Target, a DUF1840 domain-containing protein from Betaproteobacteria: MAALVHFESRIGNLIMFRHHATQLLKIMGLSGEVPSAILPDEISVALSRAREHPSLKDSLKDENKPTNNDNNIDLNTRAKPLFDLLERAKSRNCEVMWR

Starting nanobody binder, numbered sequentially along the chain: QVQLQESGGGLVMTGGSLRLSCAVSGRTSDILTMAWFRQAPGKEREFVSGMSWNLPRTYSADSVKDRFTISRDKTKNTVYLQMNSLKPEDTAVYYCAASGLLIARFNQREKNFDYWGQGTQVTVSS

All structures and binding outcomes here are computer predictions, not measurements.

## Design 1: Gln108Met and Asn112His

Problem: In the binder's CDR3, Gln108 has no lasting target contact, while Asn112 hydrogen-bonds to target Glu33. What do Gln108Met and Asn112His do?

Solution: The modelled interface improves, and this becomes the parent sequence. His112 keeps the bond and packs against target Ser31 and Glu33, while Met108 stays uninvolved. Binder Leu32 gains target Arg49, and binder Phe106 loses target Pro35. The ring's packing may contribute, but neither replacement is tested alone.

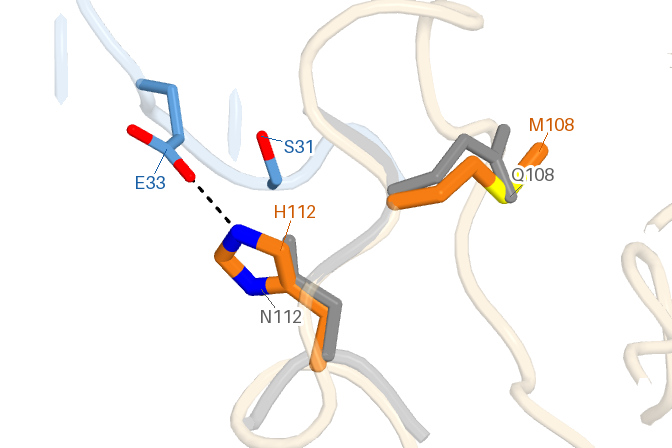
Asn112His and Gln108Met with target Ser31 and Glu33, showing old side chains in gray, new ones in orange and target residues in blue. Each close-up shows one of several predicted models, with close polar atoms joined by dashes; some don't hold up in repeat predictions, and the text doesn't count them.

## Design 2: Asp30Gly

Problem: Asp30 in CDR1 only grazes target Arg49. How does Asp30Gly fare?

Solution: It is expected to help and is carried forward. The Gly30 backbone hydrogen-bonds to Arg49, perhaps because glycine's flexibility lets the loop turn toward it.

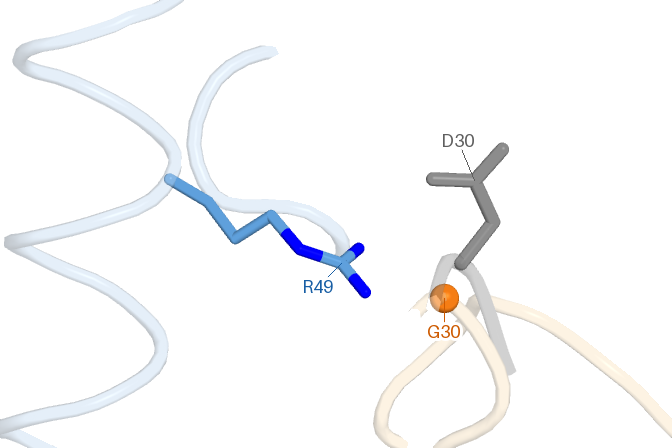
Asp30Gly beside target Arg49.

## Design 3: Gly30Asp and Leu55Ile

Problem: The binder's Gly30 backbone bonds to target Arg49, and Leu55 in CDR2 rests against target Asp41 and Glu42. What follows from Gly30Asp with Leu55Ile?

Solution: The modelled interface deteriorates sharply, and both are dropped. No reliable pose emerges. Earlier designs accommodate Asp30, so suspicion falls on isoleucine's shape or on the combination.

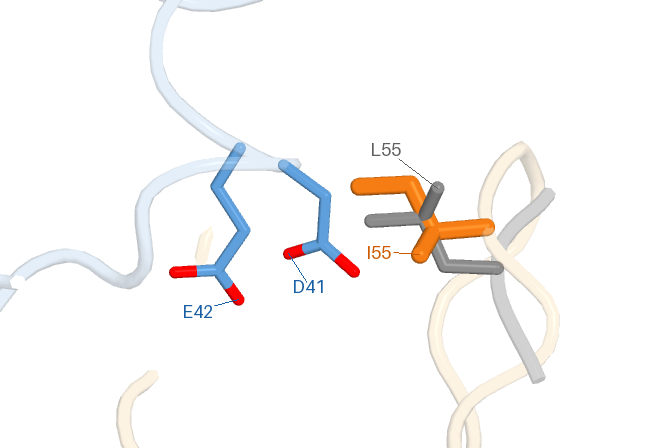
Leu55Ile with target Asp41 and Glu42.

## Design 4: Tyr59Phe and Arg109Asn

Problem: Tyr59 in CDR2 brushes target Leu39 and Glu42, while Arg109 in CDR3 packs and forms a salt bridge with target Glu33. What about Tyr59Phe with Arg109Asn?

Solution: The pair is expected to hurt, so the parent sequence stands. Phe59 has no stable contact, Asn109 hardly reaches Glu33, and binder Asn107 loses its bond to the target's Pro35 backbone. The missing salt bridge is a plausible cause, though it is not isolated.

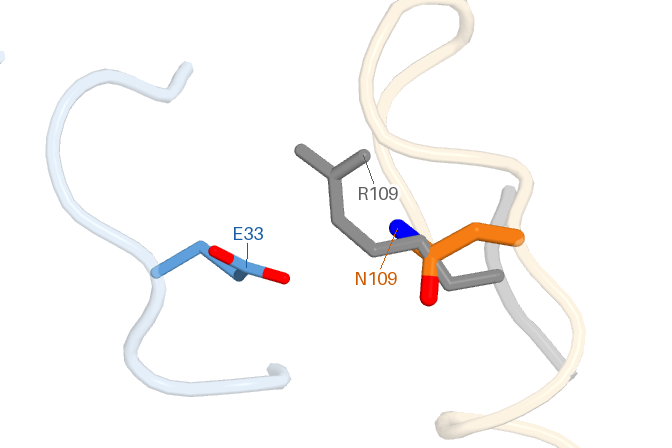
Arg109Asn beside target Glu33.

## Design 5: Leu55Val

Problem: Binder Leu55 lies against target Asp41 and Glu42. What does Leu55Val change?

Solution: The modelled interface deteriorates, and leucine stays. Val55 touches only Asp41, and is probably too short to span both residues.

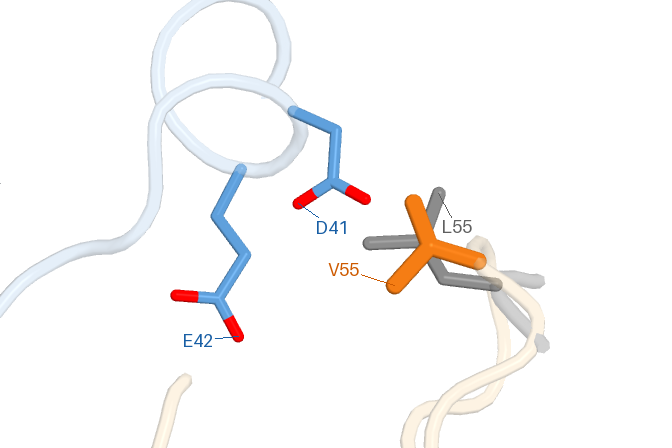
Leu55Val with target Asp41 and Glu42.

## Design 6: Leu101Val

Problem: Leu101 in CDR3 sits against target Gly29 and Ser31. What is the effect of Leu101Val?

Solution: It is expected to hurt badly and is discarded. The binder can no longer be placed with confidence. Valine is also hydrophobic, so leucine's reach or shape seems to matter.

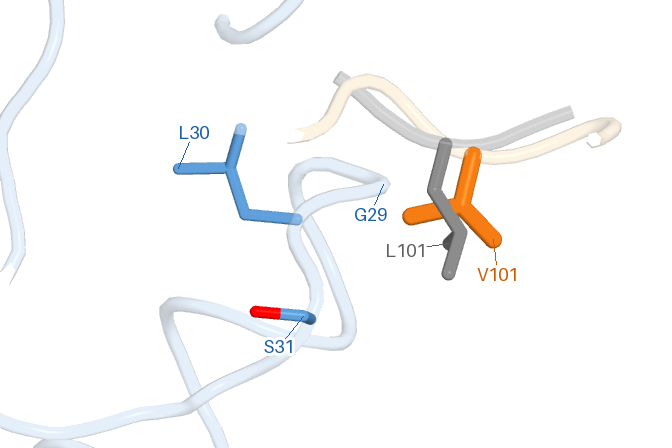
Leu101Val near target Gly29, Leu30 and Ser31.

## Design 7: Gly30Tyr and Phe106Tyr

Problem: Binder Gly30 bonds to target Arg49, and Phe106 in CDR3 leans on target Ser36 and Ala37. How do Gly30Tyr and Phe106Tyr fare together?

Solution: The modelled interface deteriorates greatly, and neither is kept. Without a dependable pose, contacts cannot tell whether the bulk at 30, the hydroxyl at 106 or both are responsible.

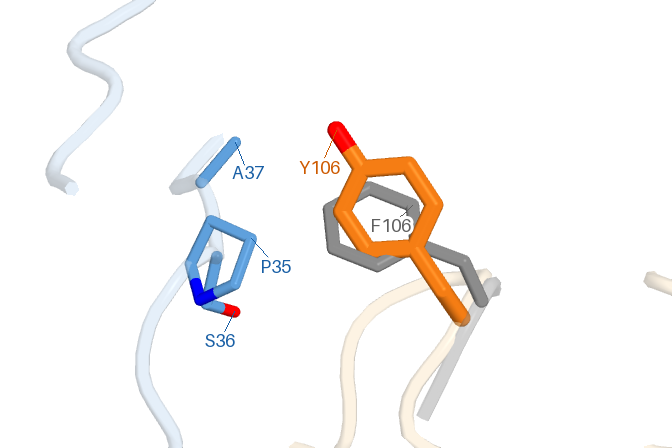
Phe106Tyr with target Pro35, Ser36 and Ala37.

## Design 8: Tyr59Lys and Arg109His

Problem: Binder Tyr59 skims target Leu39 and Glu42, and binder Arg109 pairs with target Glu33. What comes of Tyr59Lys with Arg109His?

Solution: Together they are expected to hurt severely, leaving the parent sequence in place. The pose is uncertain. Histidine, shorter and mostly neutral, would probably weaken the salt bridge, but Lys59 may also contribute.

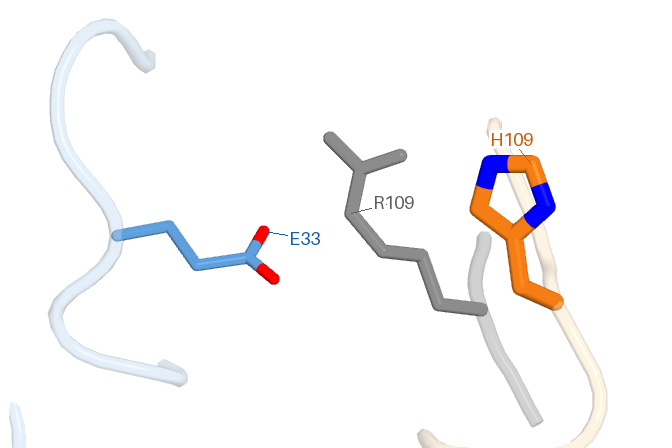
Arg109His beside target Glu33.

## Design 9: Ile103Leu and Asn107Glu

Problem: In CDR3, Ile103 has no regular partner, while Asn107 packs against target Glu33 and hydrogen-bonds to target Ser36 and the Pro35 backbone. What do Ile103Leu and Asn107Glu do?

Solution: The modelled interface improves, and both join the parent sequence. Leu103 grazes target Ser31, Glu107 hydrogen-bonds to Ser31 and Ser36, and binder Lys111 gains a salt bridge to Glu33. These gains apparently outweigh Glu107 lying near the similarly charged Glu33 and binder His112 losing Ser31. Neither replacement can be credited separately.

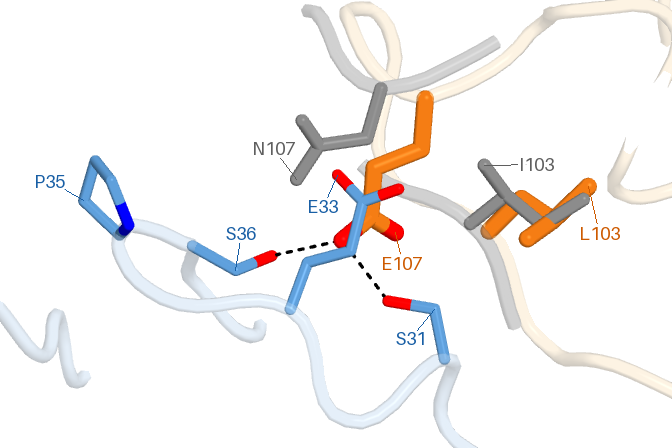
Asn107Glu and Ile103Leu with target Ser31, Glu33, Pro35 and Ser36.

## Design 10: Leu101Asp

Problem: Binder Leu101 now touches target Gly29, Leu30 and Ser31 only lightly. What happens with Leu101Asp?

Solution: The modelled interface deteriorates steeply, so leucine remains. No trustworthy pose is found. Since valine also fares poorly, leucine may shape the loop in a way its light contacts do not reveal.

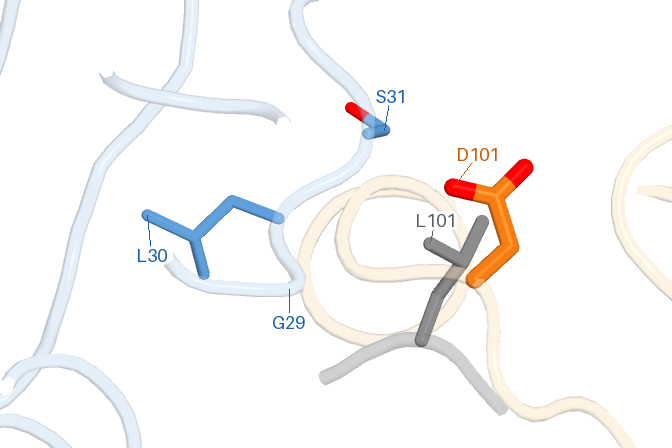
Leu101Asp overlaid on the parent sequence's pose, with target Gly29, Leu30 and Ser31.

## Design 11: Phe106Lys

Problem: Binder Phe106 rests on target Ser36. How does Phe106Lys compare?

Solution: The modelled interface is about the same, and Phe106 is retained. Lys106 hydrogen-bonds to the target's Pro35 backbone, and binder Leu101 settles against target Gly29, possibly offsetting the lost ring packing.

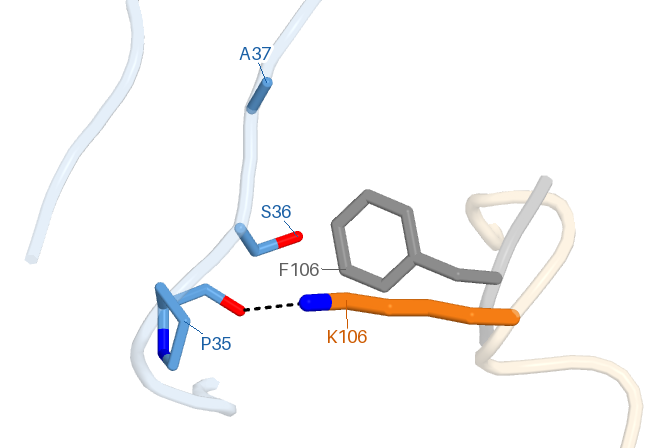
Phe106Lys with target Pro35, Ser36 and Ala37.

## Design 12: Phe106Ser and Glu107Gln

Problem: Binder Phe106 contacts target Ser36, while binder Glu107 bonds to target Ser31 and Ser36, close to Glu33. What about Phe106Ser with Glu107Gln?

Solution: This pair is expected to hurt and is set aside. Gln107 keeps both bonds without the charge repulsion, and binder Leu101 gains target Gly29. However, Ser106 has no persistent contact, and binder His112 stops packing against Glu33. Lost packing may explain the result, though the two effects cannot be separated.

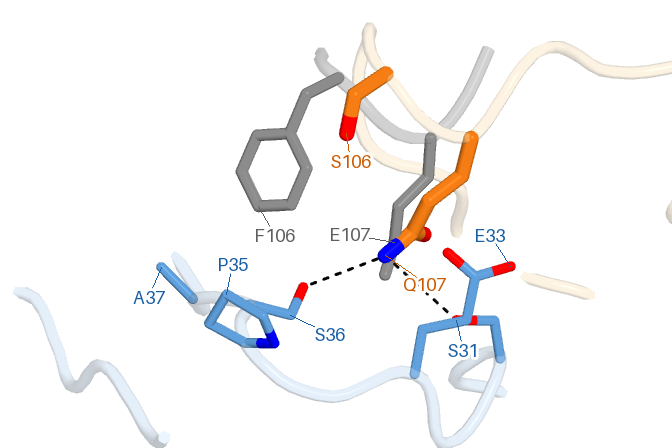
Glu107Gln and Phe106Ser with target Ser31, Glu33, Pro35, Ser36 and Ala37.

## Design 13: Gly100Ser

Problem: The backbone of Gly100 in CDR3 hydrogen-bonds to target Arg49. What does Gly100Ser do?

Solution: Little difference is expected, and glycine stays. Ser100 makes the same bond, which needs no side-chain atoms.

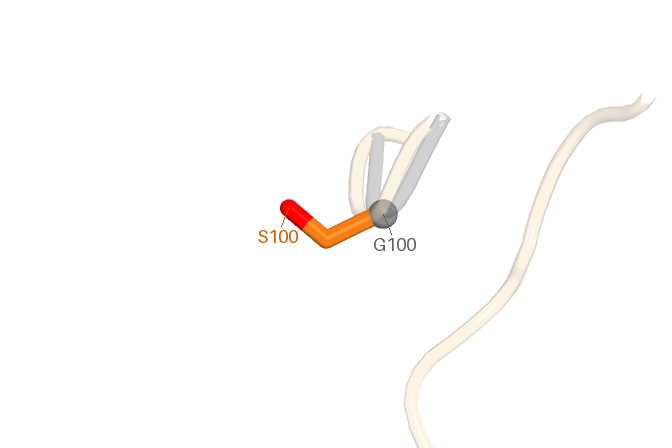
Gly100Ser, with no target residue near enough to draw.

## Design 14: Gly100Pro and Lys111Ala

Problem: Binder Gly100 bonds to target Arg49, and binder Lys111 forms a salt bridge with target Glu33. What follows from Gly100Pro with Lys111Ala?

Solution: The modelled interface holds roughly level, and the parent sequence is unchanged. Pro100 merely brushes target Gly29 and Arg49, and Ala111 loses contact. The contacts do not explain why these losses cost so little.

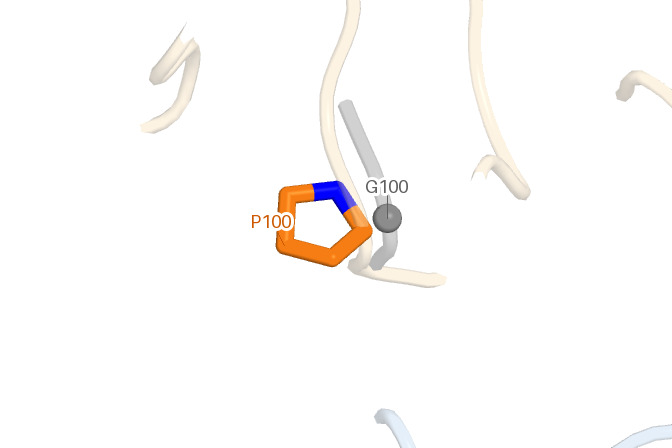
Gly100Pro, with no target residue close enough to show.

## Design 15: Leu102Ile

Problem: Leu102 in CDR3 makes a backbone-to-backbone hydrogen bond with target Gly29 and packs against target Leu30, Glu42 and Val45. How does Leu102Ile fare?

Solution: It is expected to help and enters the parent sequence. Ile102 keeps those contacts and adds target Ala46, suggesting that its branching better fits this largely hydrophobic patch.

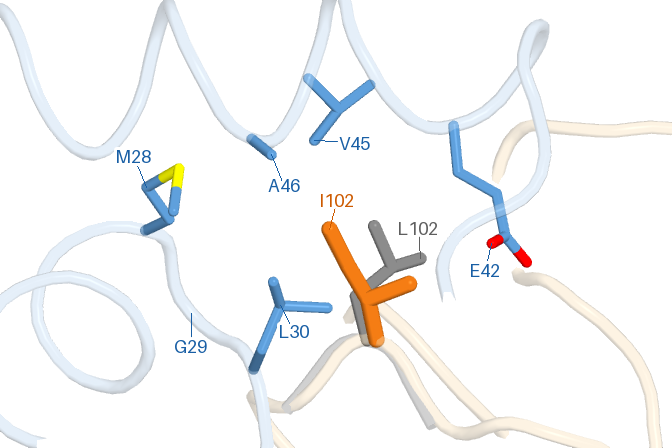
Leu102Ile among target Met28, Gly29, Leu30, Glu42, Val45 and Ala46.

## Design 16: Leu32Gln

Problem: Leu32 in CDR1 lies against Val45 and Arg49 on a target helix. What is the effect of Leu32Gln?

Solution: The modelled interface hardly changes, and leucine is kept. Gln32 only skims both residues, so close packing here appears dispensable.

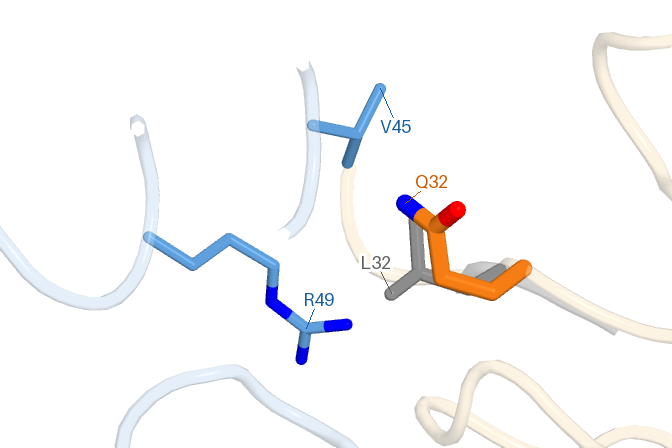
Leu32Gln with target Val45 and Arg49.

## Design 17: Leu32Met and Leu103Phe

Problem: Binder Leu32 contacts target Val45 and Arg49, while binder Leu103 grazes target Ser31 and Glu42. What do Leu32Met and Leu103Phe do?

Solution: They are expected to hurt greatly and are not adopted. No convincing pose remains. Because position 32 tolerates glutamine, crowding by Phe103 is a reasonable but unproven explanation.

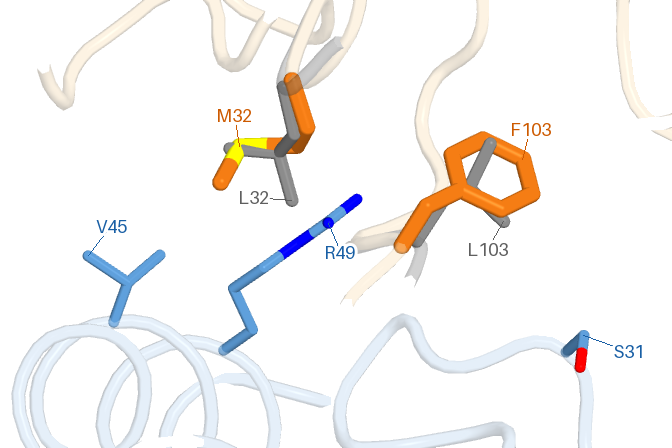
Leu32Met and Leu103Phe with target Ser31, Val45 and Arg49.

## What this target wants from a binder

The best design carries Asp30Gly, Leu102Ile, Ile103Leu, Asn107Glu, Gln108Met and Asn112His. Its interface is confidently modelled and predicted to be far better than the starting one.

Final sequence: QVQLQESGGGLVMTGGSLRLSCAVSGRTSGILTMAWFRQAPGKEREFVSGMSWNLPRTYSADSVKDRFTISRDKTKNTVYLQMNSLKPEDTAVYYCAASGLILARFEMREKHFDYWGQGTQVTVSS

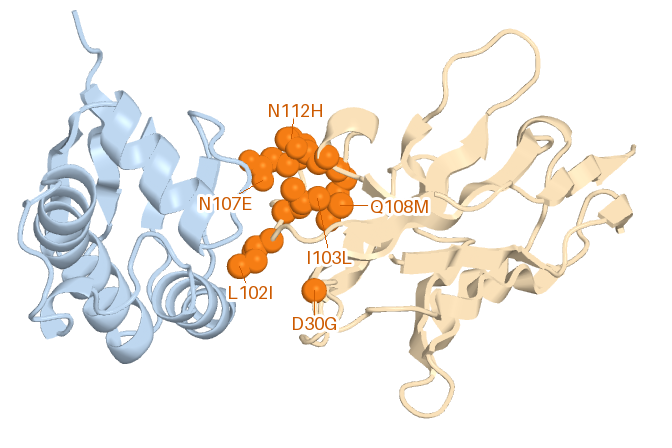
The final complex, with the target pale blue, the binder pale orange and side chains that differ from the start as orange spheres.

Along the target's helix, the predictions favor carefully shaped hydrophobic side chains: binder Ile102 against Val45, Ala46 and nearby Leu30, and binder Leu55 across Asp41 and Glu42. Binder Arg57, never varied, forms salt bridges with that acidic pair. Target Arg49 is met by the binder's backbone, with glycine preferred at 30.

Around target Ser31, Glu33 and Ser36, the predictions favor a polar CDR3 network: Glu107 bonds to the serines, while Arg109, Lys111 and His112 engage Glu33. Binder positions 32, 100, 106 and 111 tolerate some change.

The predictions argue against shortening binder Leu55 or replacing Leu101, however light its contacts look. Removing Arg109 and adding aromatic bulk at 30 or 103 also look unfavorable, though that evidence comes only from paired replacements.